Reading a nanobody's grip on ImmR, one swap at a time

The surface of ImmR that this nanobody covers is built mostly from helices, with a short loop alongside. It mixes greasy side chains with charged ones, both acidic and basic, so a binder here has to offer oily contact and well-placed polar groups together. The target is the HTH-type transcriptional regulator ImmR from Stappiaceae; the sequence used may be only one domain of it.

Everything below, structures and verdicts alike, is a prediction model's opinion of the interface, not a lab result.

The target sequence: MSEIGKRLAVVRESAGYSQIPFAEKLGVSQSSYKNYERGASPVPVGLVSRICEEYDVSPAWLLLGEGQIKSEMNGELVEAAVLAVEKFAQMNDLEPPLERKAKLIRFVYEEVISGRDFGDKELRRIFNTVL

The starting nanobody: DVQLQESGGGLVQAGGSLRLSCAASGSVSDLISMGWWRQAPGKEREFVARILAGRYASLADSVKGRFTISIDSAENTLALQMNRLKPEDTAVYYCFALGRGDYWGQGTQVTVSS

Co-folded model of the target and the binder:
């Protein structure tokens, strides 16, 4: 009961919100949200679903404490990140070492999963800093 | 070079919907991603949505559940479906593409009245 509330607080803090703004983002009252974190009220299933979907949180972790907080690796995003990095390298006549290519793939993955974007300058900077 | 042309902006009441389009032309085979950014008066441009490698769509937290991004890769036309619009969505919306460099459209105004 309070364990779900503690994990909910972890999600909120990881997203950079205090309780009131987070409650507003979720469309619930401040008092309801505070009760969910304290374990004074059960978290509605619809709200759990939205949180997991919006913040890439594993339902098993949030509800049961099993596994990792983030959902398992997003295979579609991994494929997209690999394609993006390969295309970047080919267009610029680059043959990066595998280690650098892997770091660039990780950067792309992490920026996208975090809701950020990036441009040519960011990709070139990361490619060059390992040399 | 890549040229980007936005369309579909306009005035809409809160709660309404708009669909933005962005046609890409030129060296479109070189594009790594396409997306949308927006700039409200007096604010910096902020990320809205993107499709990476024509495969993976992602959206900023502020628009998740309300906006949908899609691409017609045969016509290199990016679309942003905006539902349940709010006054804070009022901004100039810019199409953005990443290829051999950063490419930006001219922008299309979206105004959401309360």
């Amino acid at each position: 009961m309070s364990e779900i509330g503690k994990r909910l607080a972890v999600v909120r803090e990881s997203a950079g919100y205090s309780q009131i703004p987070f409650a507003e983002k979720l469309g619930v009252s401040q008092s309801s949200y505070k009760n969910y974190e304290r374990g004074a009220s059960p978290v509605p299933v619809g709200l759990v679903s939205r949180i997991c979907e919006e913040y890439d949180v594993s339902p098993a972790w949030l509800l049961l404490g099993e596994g990792q907080i983030k959902s398992e690796m997003n295979g579609e995003l991994v494929e997209a990140a690999v394609l993006a990095v390969e295309k970047f390298a080919q267009m610029n006549d680059l043959e990066p070492p595998l280690e650098r290519k892997a770091k660039l793939i990780r950067f792309v993955y992490e920026e996208v999963i975090s809701g950020r974007d990036f441009g040519d300058k960011e990709l070139r900077r990361i490619f060059n800093t390992v040399l | 070079d890549v040229q980007l042309q936005e369309s579909g902006g306009g005035l809409v009441q809160a709660g309404g919907s708009l669909r933005l389009s962005c046609a890409a032309s030129g060296s479109v085979s070189d594009l790594i991603s396409m997306g949308w950014w927006r700039q409200a008066p007096g604010k910096e441009r902020e990320f809205v949505a993107r499709i990476l490698a024509g495969r993976y769509a992602s959206l900023a937290d502020s628009v998740k559940g309300r906006f949908t991004i899609s691409i017609d890769s045969a016509e290199n036309t990016l679309a942003l479906q905006m539902n349940r619009l709010k006054p804070e969505d009022t901004a100039v919306y810019y199409c953005f593409a990443l290829g051999r460099g950063d490419y930006w459209g001219q922008g299309t105004q979206v105004t959401v009245s309360s």

Residues are numbered straight along each chain, not by an antibody scheme. In the starting model, the nanobody's first loop (CDR1) lays Ile32 against the target's Ala84, Lys87, Phe88 and Met91. The second (CDR2) brings Leu52 and Ala53 to Ala80, while Arg50 and Arg55 form salt bridges with the target's Asp117 and Glu79. In the third (CDR3), Leu98 sits against the loop at Phe118, Gly119 and Asp120. Each round tests swaps on the current lead, which changes only when a new version is predicted to be better.

What happens when the binder takes Leu31→Phe/Arg55→Ile/Leu98→Phe/Gly101→Leu, spread over all three loops? This version comes out ahead in the prediction and becomes the current lead. Phe98 leaves the 118–120 loop for the target's Phe88, Leu123, Arg124 and Phe127, a largely greasy patch that probably suits an aromatic ring. Ile55 gives up the salt bridge with Glu79 but packs against Glu76, Glu79 and Ala80. Leu101 gains a backbone hydrogen bond to Arg124, and residue 31 keeps its own to Lys87. The four swaps arrive together, so none can claim the credit.

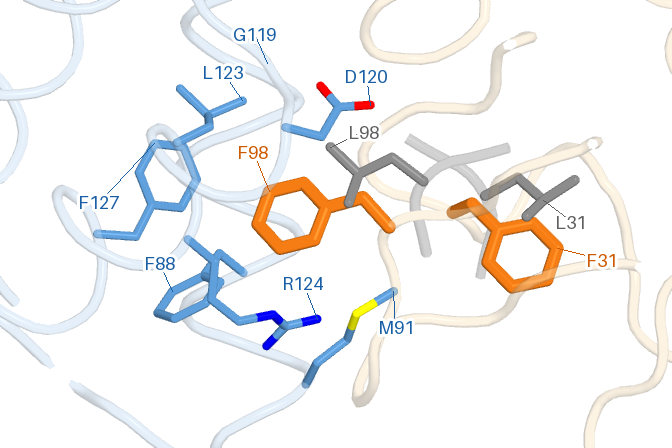
Close-up of Leu98→Phe and Leu31→Phe, with old side chains in gray, new ones in orange and target residues including Phe88, Leu123, Arg124 and Phe127 in blue. Each close-up shows one of several predicted models, with close polar atoms joined by dashes; only those that persist from model to model count as bonds in the text.

Can the edge of the site take smaller or more polar groups, with Asp30→Ser in CDR1 and Tyr56→Gln in CDR2? The pair comes out behind in the prediction, and the lead stays. Residue 30 only grazes Lys87 and Met91 either way. Tyr56 rests on the target's Glu76, Leu77 and Val112; Gln56 keeps the first two and loses Val112. A plausible reason is that Gln lacks the aromatic face Tyr offers to this partly greasy spot.

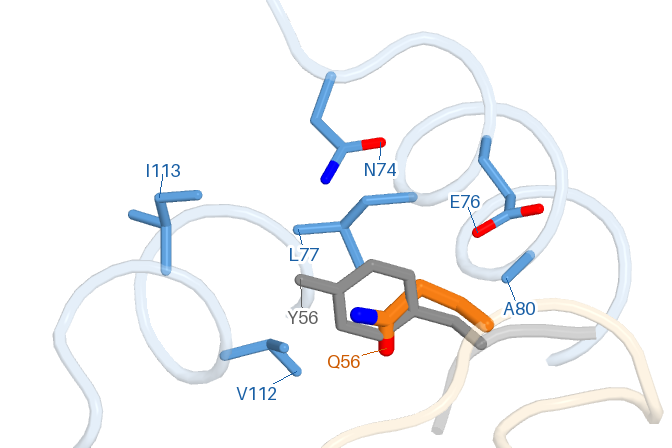
Close-up of Tyr56→Gln beside target residues Glu76, Leu77 and Val112.

How does the interface respond to Ile32→Phe/Arg50→Asn/Ala53→Leu/Tyr56→Pro? It falls far behind in the prediction, so nothing is carried forward. The model finds no placement it trusts, which leaves no new contacts to read. In the lead, Ile32 packs among Ala84, Lys87, Phe88 and Met91, Ala53 touches Ala80 and Leu83, and Arg50 pairs with Asp120. Asn cannot replace that positive charge, which may contribute, but the four swaps cannot be separated.

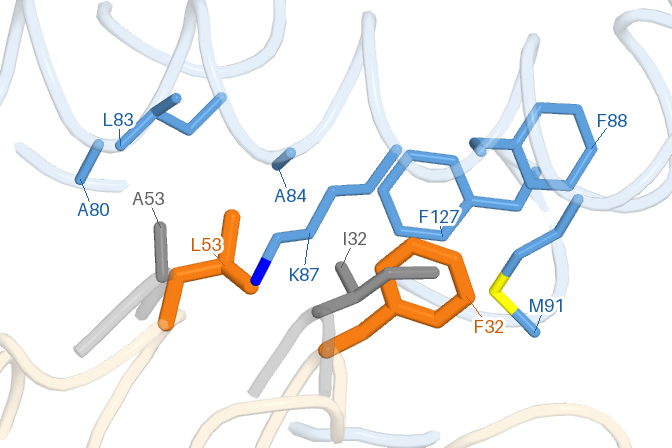
Close-up of Ile32→Phe and Ala53→Leu near target residues Ala80, Leu83, Ala84, Lys87, Phe88 and Met91.

Could a stiffer CDR3 serve, using Asp30→Asn/Gly99→Pro/Leu101→Pro/Asp102→Glu? The prediction puts it behind, and the lead is unchanged. Gly99 and Leu101 both lose their backbone hydrogen bonds to the target's Arg124, as expected from proline, whose backbone has no N–H to donate. Glu102 keeps the acidic charge yet loses the salt bridge with Arg124 that Asp102 makes. Asn30 still only grazes the target.

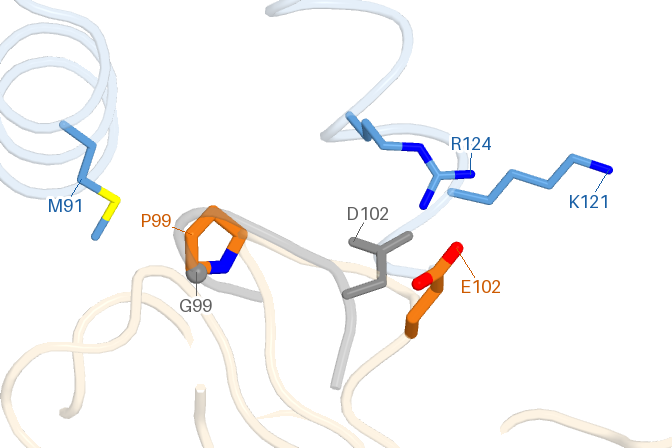
Close-up of Asp102→Glu and Gly99→Pro with target residues Met91, Lys121 and Arg124.

What if only CDR3 changes, with Phe96→Leu/Leu101→Pro? This too comes out behind, and the lead holds. Leu96 still packs on the target's Asp120, as Phe96 does, while Pro101 again loses the backbone hydrogen bond to Arg124. Phe98 also loses its contact with Phe88, and Phe31 its backbone bond to Lys87. The missing bond at 101 is a reasonable suspect, though Phe96→Leu may share the blame.

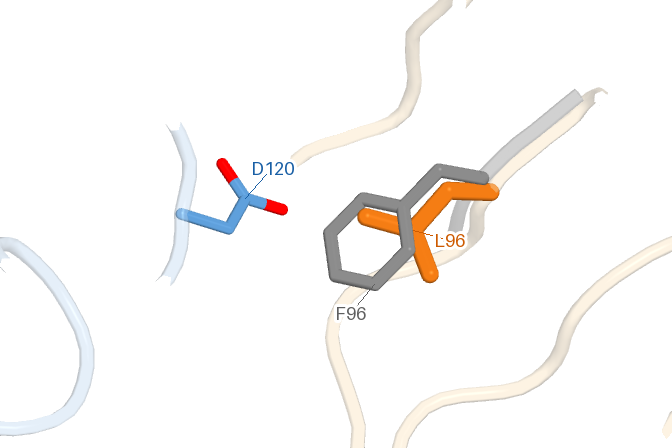
Close-up of Phe96→Leu next to the target's Asp120.

Do two central positions accept Ile32→Leu/Leu52→Asn? The drop is large: far behind in the prediction, with no dependable pose to inspect. The lead remains. Its Ile32 packs on Ala84, Lys87, Phe88 and Met91, and its Leu52 on Ala80 and Ala84. Asn is polar and a poor match for those alanines, which may matter; Ile32→Leu is a milder change, but its share is unknown.

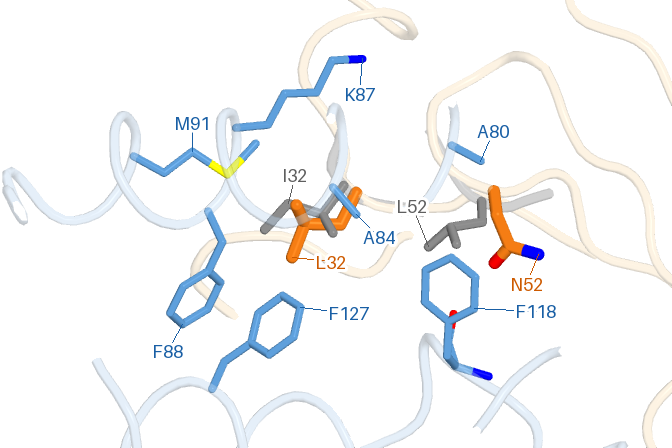
Close-up of Ile32→Leu and Leu52→Asn around target residues Ala80, Ala84, Lys87, Phe88 and Met91.

Would Ser33→Thr/Phe96→Tyr/Leu101→Phe/Asp102→Asn sharpen the polar contacts? As a set they come out behind in the prediction, and the lead stays put. Thr33 keeps the hydrogen bond with the target's Asp120, and Tyr96 adds another to the same residue. Against that, Phe101 loses its backbone bond to Arg124, and Asn102 loses the salt bridge there. Asn carries no charge to offer an arginine, a likely part of the cost.

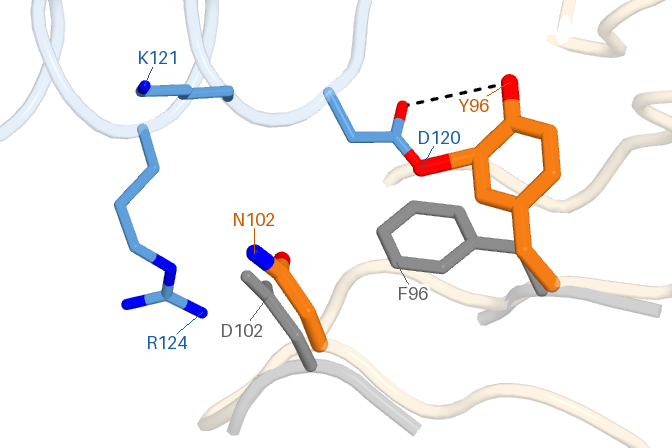
Close-up of Asp102→Asn and Phe96→Tyr near target residues Asp120, Lys121 and Arg124.

Is there room for Asp30→Ser/Leu52→Ile/Arg100→Ser/Leu101→Thr? Again the prediction places the new version behind, and it is dropped. Ser100 and Thr101 both keep their backbone hydrogen bonds to Arg124. Ile52 holds Ala80 but trades Ala84 for Val112, and Ser33 loses its hydrogen bond with Asp120. These shifts are modest, and the contacts do not clearly explain the result.

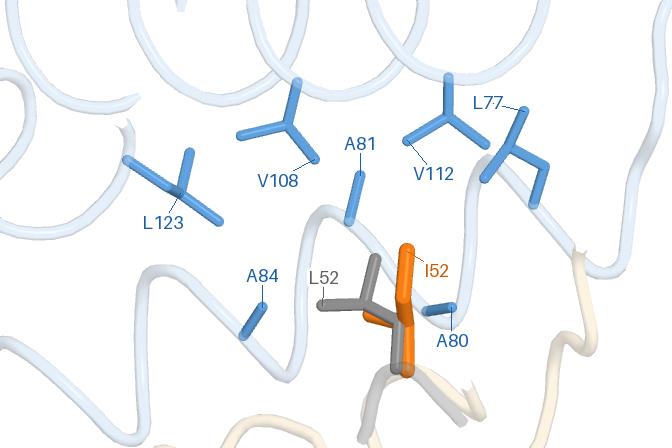
Close-up of Leu52→Ile among target residues Ala80, Ala84 and Val112.

Can CDR2 carry more bulk through Leu52→Tyr/Ser58→Leu? This one finishes about level with the lead, so the lead is kept. Tyr52 leaves Ala80 and Ala84 to pack on Val112, and Leu58 reaches Gly115 and Asp117. Binder residues Trp37 and Trp104 gain contact with Asp120, while Ser33 and Arg50 lose their polar links to it. Gains and losses may roughly cancel.

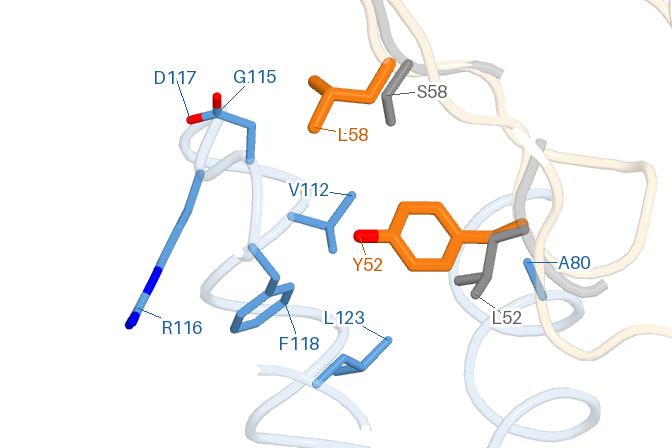
Close-up of Leu52→Tyr and Ser58→Leu with target residues Ala80, Val112, Gly115 and Asp117.

What do Val28→Ile/Ser33→Asn/Ser58→Asp/Arg100→Thr do together? They land far behind in the prediction, and the lead survives. Thr100 keeps its backbone hydrogen bond to Arg124, and residue 28 has no lasting contact before or after. Asn33, however, loses the hydrogen bond with Asp120, Arg50 loses its salt bridge there, and Leu101 its backbone bond to Arg124. The new acidic Asp58 sits near a target loop that holds Asp117 and Asp120, so charge repulsion may add to the problem.

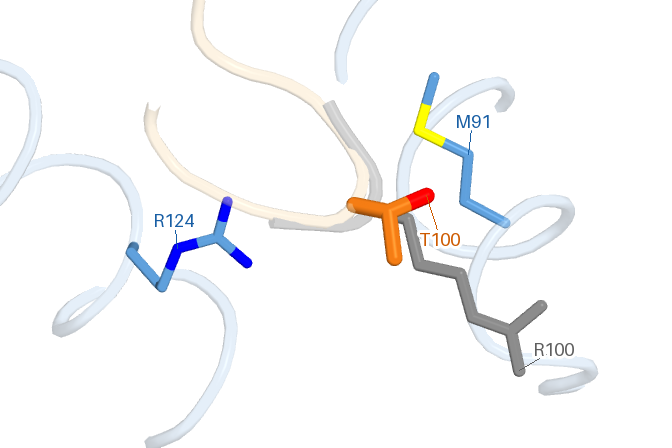
Close-up of Arg100→Thr beside target residues Met91 and Arg124.

How well do smaller or more polar groups work in Phe31→Ser/Ile55→His? They come out behind, and the lead is retained. Ser31 keeps the backbone hydrogen bond to Lys87. His55 stays on Ala80 and gains Leu83 but loses Glu76 and Glu79, and Asp102 stops packing on Arg124, though its salt bridge remains. Less greasy surface at both positions is one possible reason.

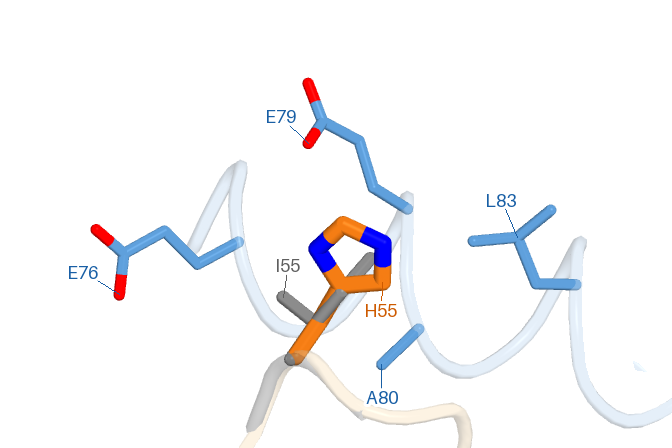
Close-up of Ile55→His with target residues Glu76, Glu79, Ala80 and Leu83.

Will near relatives do, as in Phe31→Leu/Arg50→Lys/Tyr56→Phe/Phe98→Val? The prediction says far behind, so the lead stands. Lys50 keeps a positive charge but pairs with Asp117 rather than Asp120. Phe56 retains all of Tyr56's contacts and adds Asn74. The starkest shift is at 98, where Val gives up Phe88, Leu123, Arg124 and Phe127 for Gly119 and Asp120; it is probably too small to fill the ring's place.

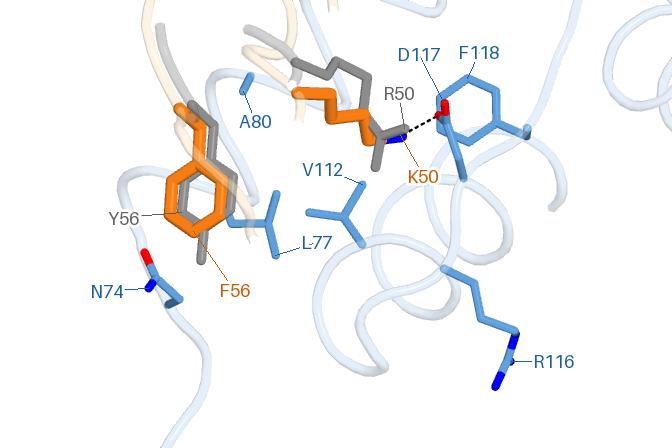
Close-up of Tyr56→Phe and Arg50→Lys near target residues Asn74, Leu77, Val112 and Asp117.

What follows from Phe31→Tyr/Gly99→Gln? The pair comes out behind in the prediction and is not kept. Tyr31 loses the backbone hydrogen bond to Lys87. Gln99 packs on Met91 but loses its backbone bond to Arg124, and neighbors Arg100 and Leu101 lose theirs as well. Glycine is the most flexible residue, so a side chain at 99 may disturb this stretch.

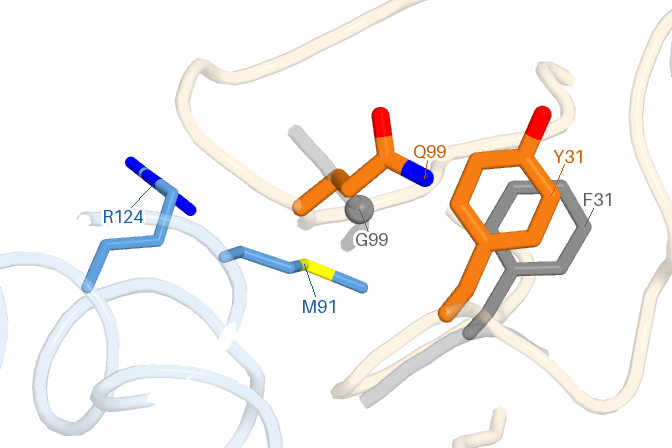
Close-up of Gly99→Gln and Phe31→Tyr by target residues Met91 and Arg124.

And Ile32→Val/Leu52→Tyr, a slimmer CDR1 residue beside a larger CDR2 one? This version comes out ahead and becomes the current lead. Val32 keeps Ala84, Lys87, Phe88 and Met91 and adds Phe127. Tyr52 again moves from the alanines to Val112, with Trp37 and Trp104 again touching Asp120. The gain comes despite losing the polar links from Ser33 and Arg50 to Asp120, and Phe31's to Lys87. Perhaps the smaller valine makes space for tyrosine, but the two are not tested apart.

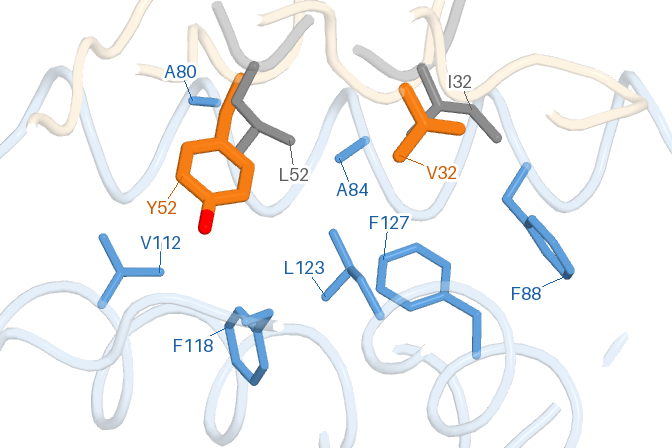
Close-up of Ile32→Val and Leu52→Tyr with target residues Ala80, Ala84, Phe88, Val112 and Phe127.

Does the new lead tolerate Val32→Ile/Ser33→Ala/Tyr52→Leu/Gly54→Glu? It does not gain from them: the set comes out behind, and the lead is unchanged. Ile32 loses Phe127, and Leu52 returns to Ala80 and Ala84, giving up Val112. Glu54 merely grazes Lys87, despite the opposite charges. Phe31 regains its backbone hydrogen bond to Lys87, which evidently does not make up the difference.

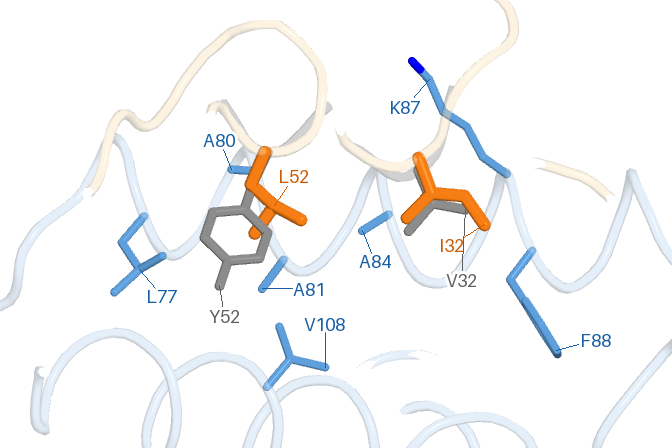
Close-up of Val32→Ile and Tyr52→Leu around target residues Ala80, Ala84, Lys87 and Phe88.

What becomes of the lead with Asp30→Tyr/Ala53→Ile/Phe98→Pro/Arg100→Ile? It drops far behind in the prediction, and the model no longer offers a trustworthy pose. In the lead, Phe98 covers Phe88, Leu123, Arg124 and Phe127, and Ala53 fits against Ala80 and Leu83. Proline has no aromatic ring to cover that patch, a likely loss, though the other three swaps may also do harm.

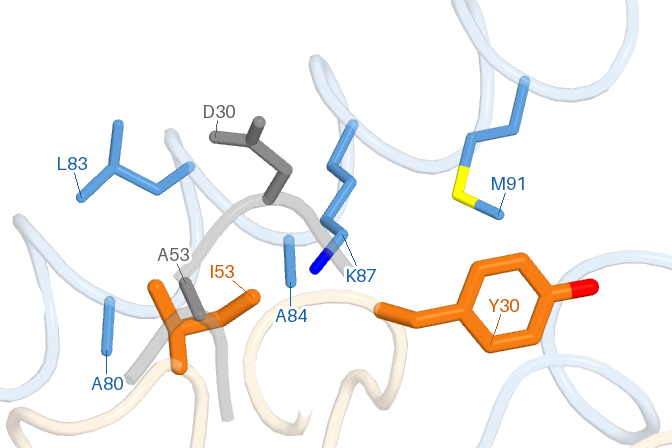
Close-up of Ala53→Ile and Asp30→Tyr near target residues Ala80, Leu83, Ala84, Lys87 and Met91.

The best design overall is therefore the one with Val32 and Tyr52 added to Phe31, Ile55, Phe98 and Leu101. It is predicted to be far better than the start, with a confidently modelled interface.

The best nanobody: DVQLQESGGGLVQAGGSLRLSCAASGSVSDFVSMGWWRQAPGKEREFVARIYAGIYASLADSVKGRFTISIDSAENTLALQMNRLKPEDTAVYYCFAFGRLDYWGQGTQVTVSS

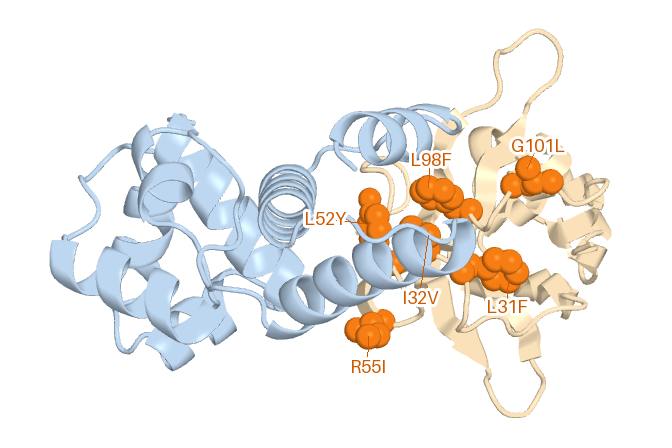
The whole final complex, with the target in pale blue, the binder in pale orange and the side chains that differ from the start as orange spheres.

So what does this target want from a binder? The predictions favor a greasy core. Position 98 does best with Phe over Phe88, Leu123, Arg124 and Phe127; Val and Pro both appear in versions that fall far behind. Position 32 wants a compact greasy residue, with Val in the best design. Tyr suits 52, where it reaches Val112, though its benefit shows only alongside Val32. Ile at 55 and Tyr at 56 cover the stretch from Glu76 to Ala80, and small Ala53 fits beside them.

Around that core, Arg124 wants an acidic partner and a well-shaped loop. Asp102 supplies the charge, and neither the longer Glu nor the neutral Asn keeps the salt bridge. Gly99, Arg100 and Leu101 add backbone hydrogen bonds, so proline at 99 or 101 is best avoided, as is a bulkier side chain at 99. Arg50 is worth keeping near the 117–120 loop, even though its partner there changes.

Most of these swaps were tested in groups, so the lessons about single positions are leanings, not proofs. Whether any of these designs truly binds ImmR remains unknown.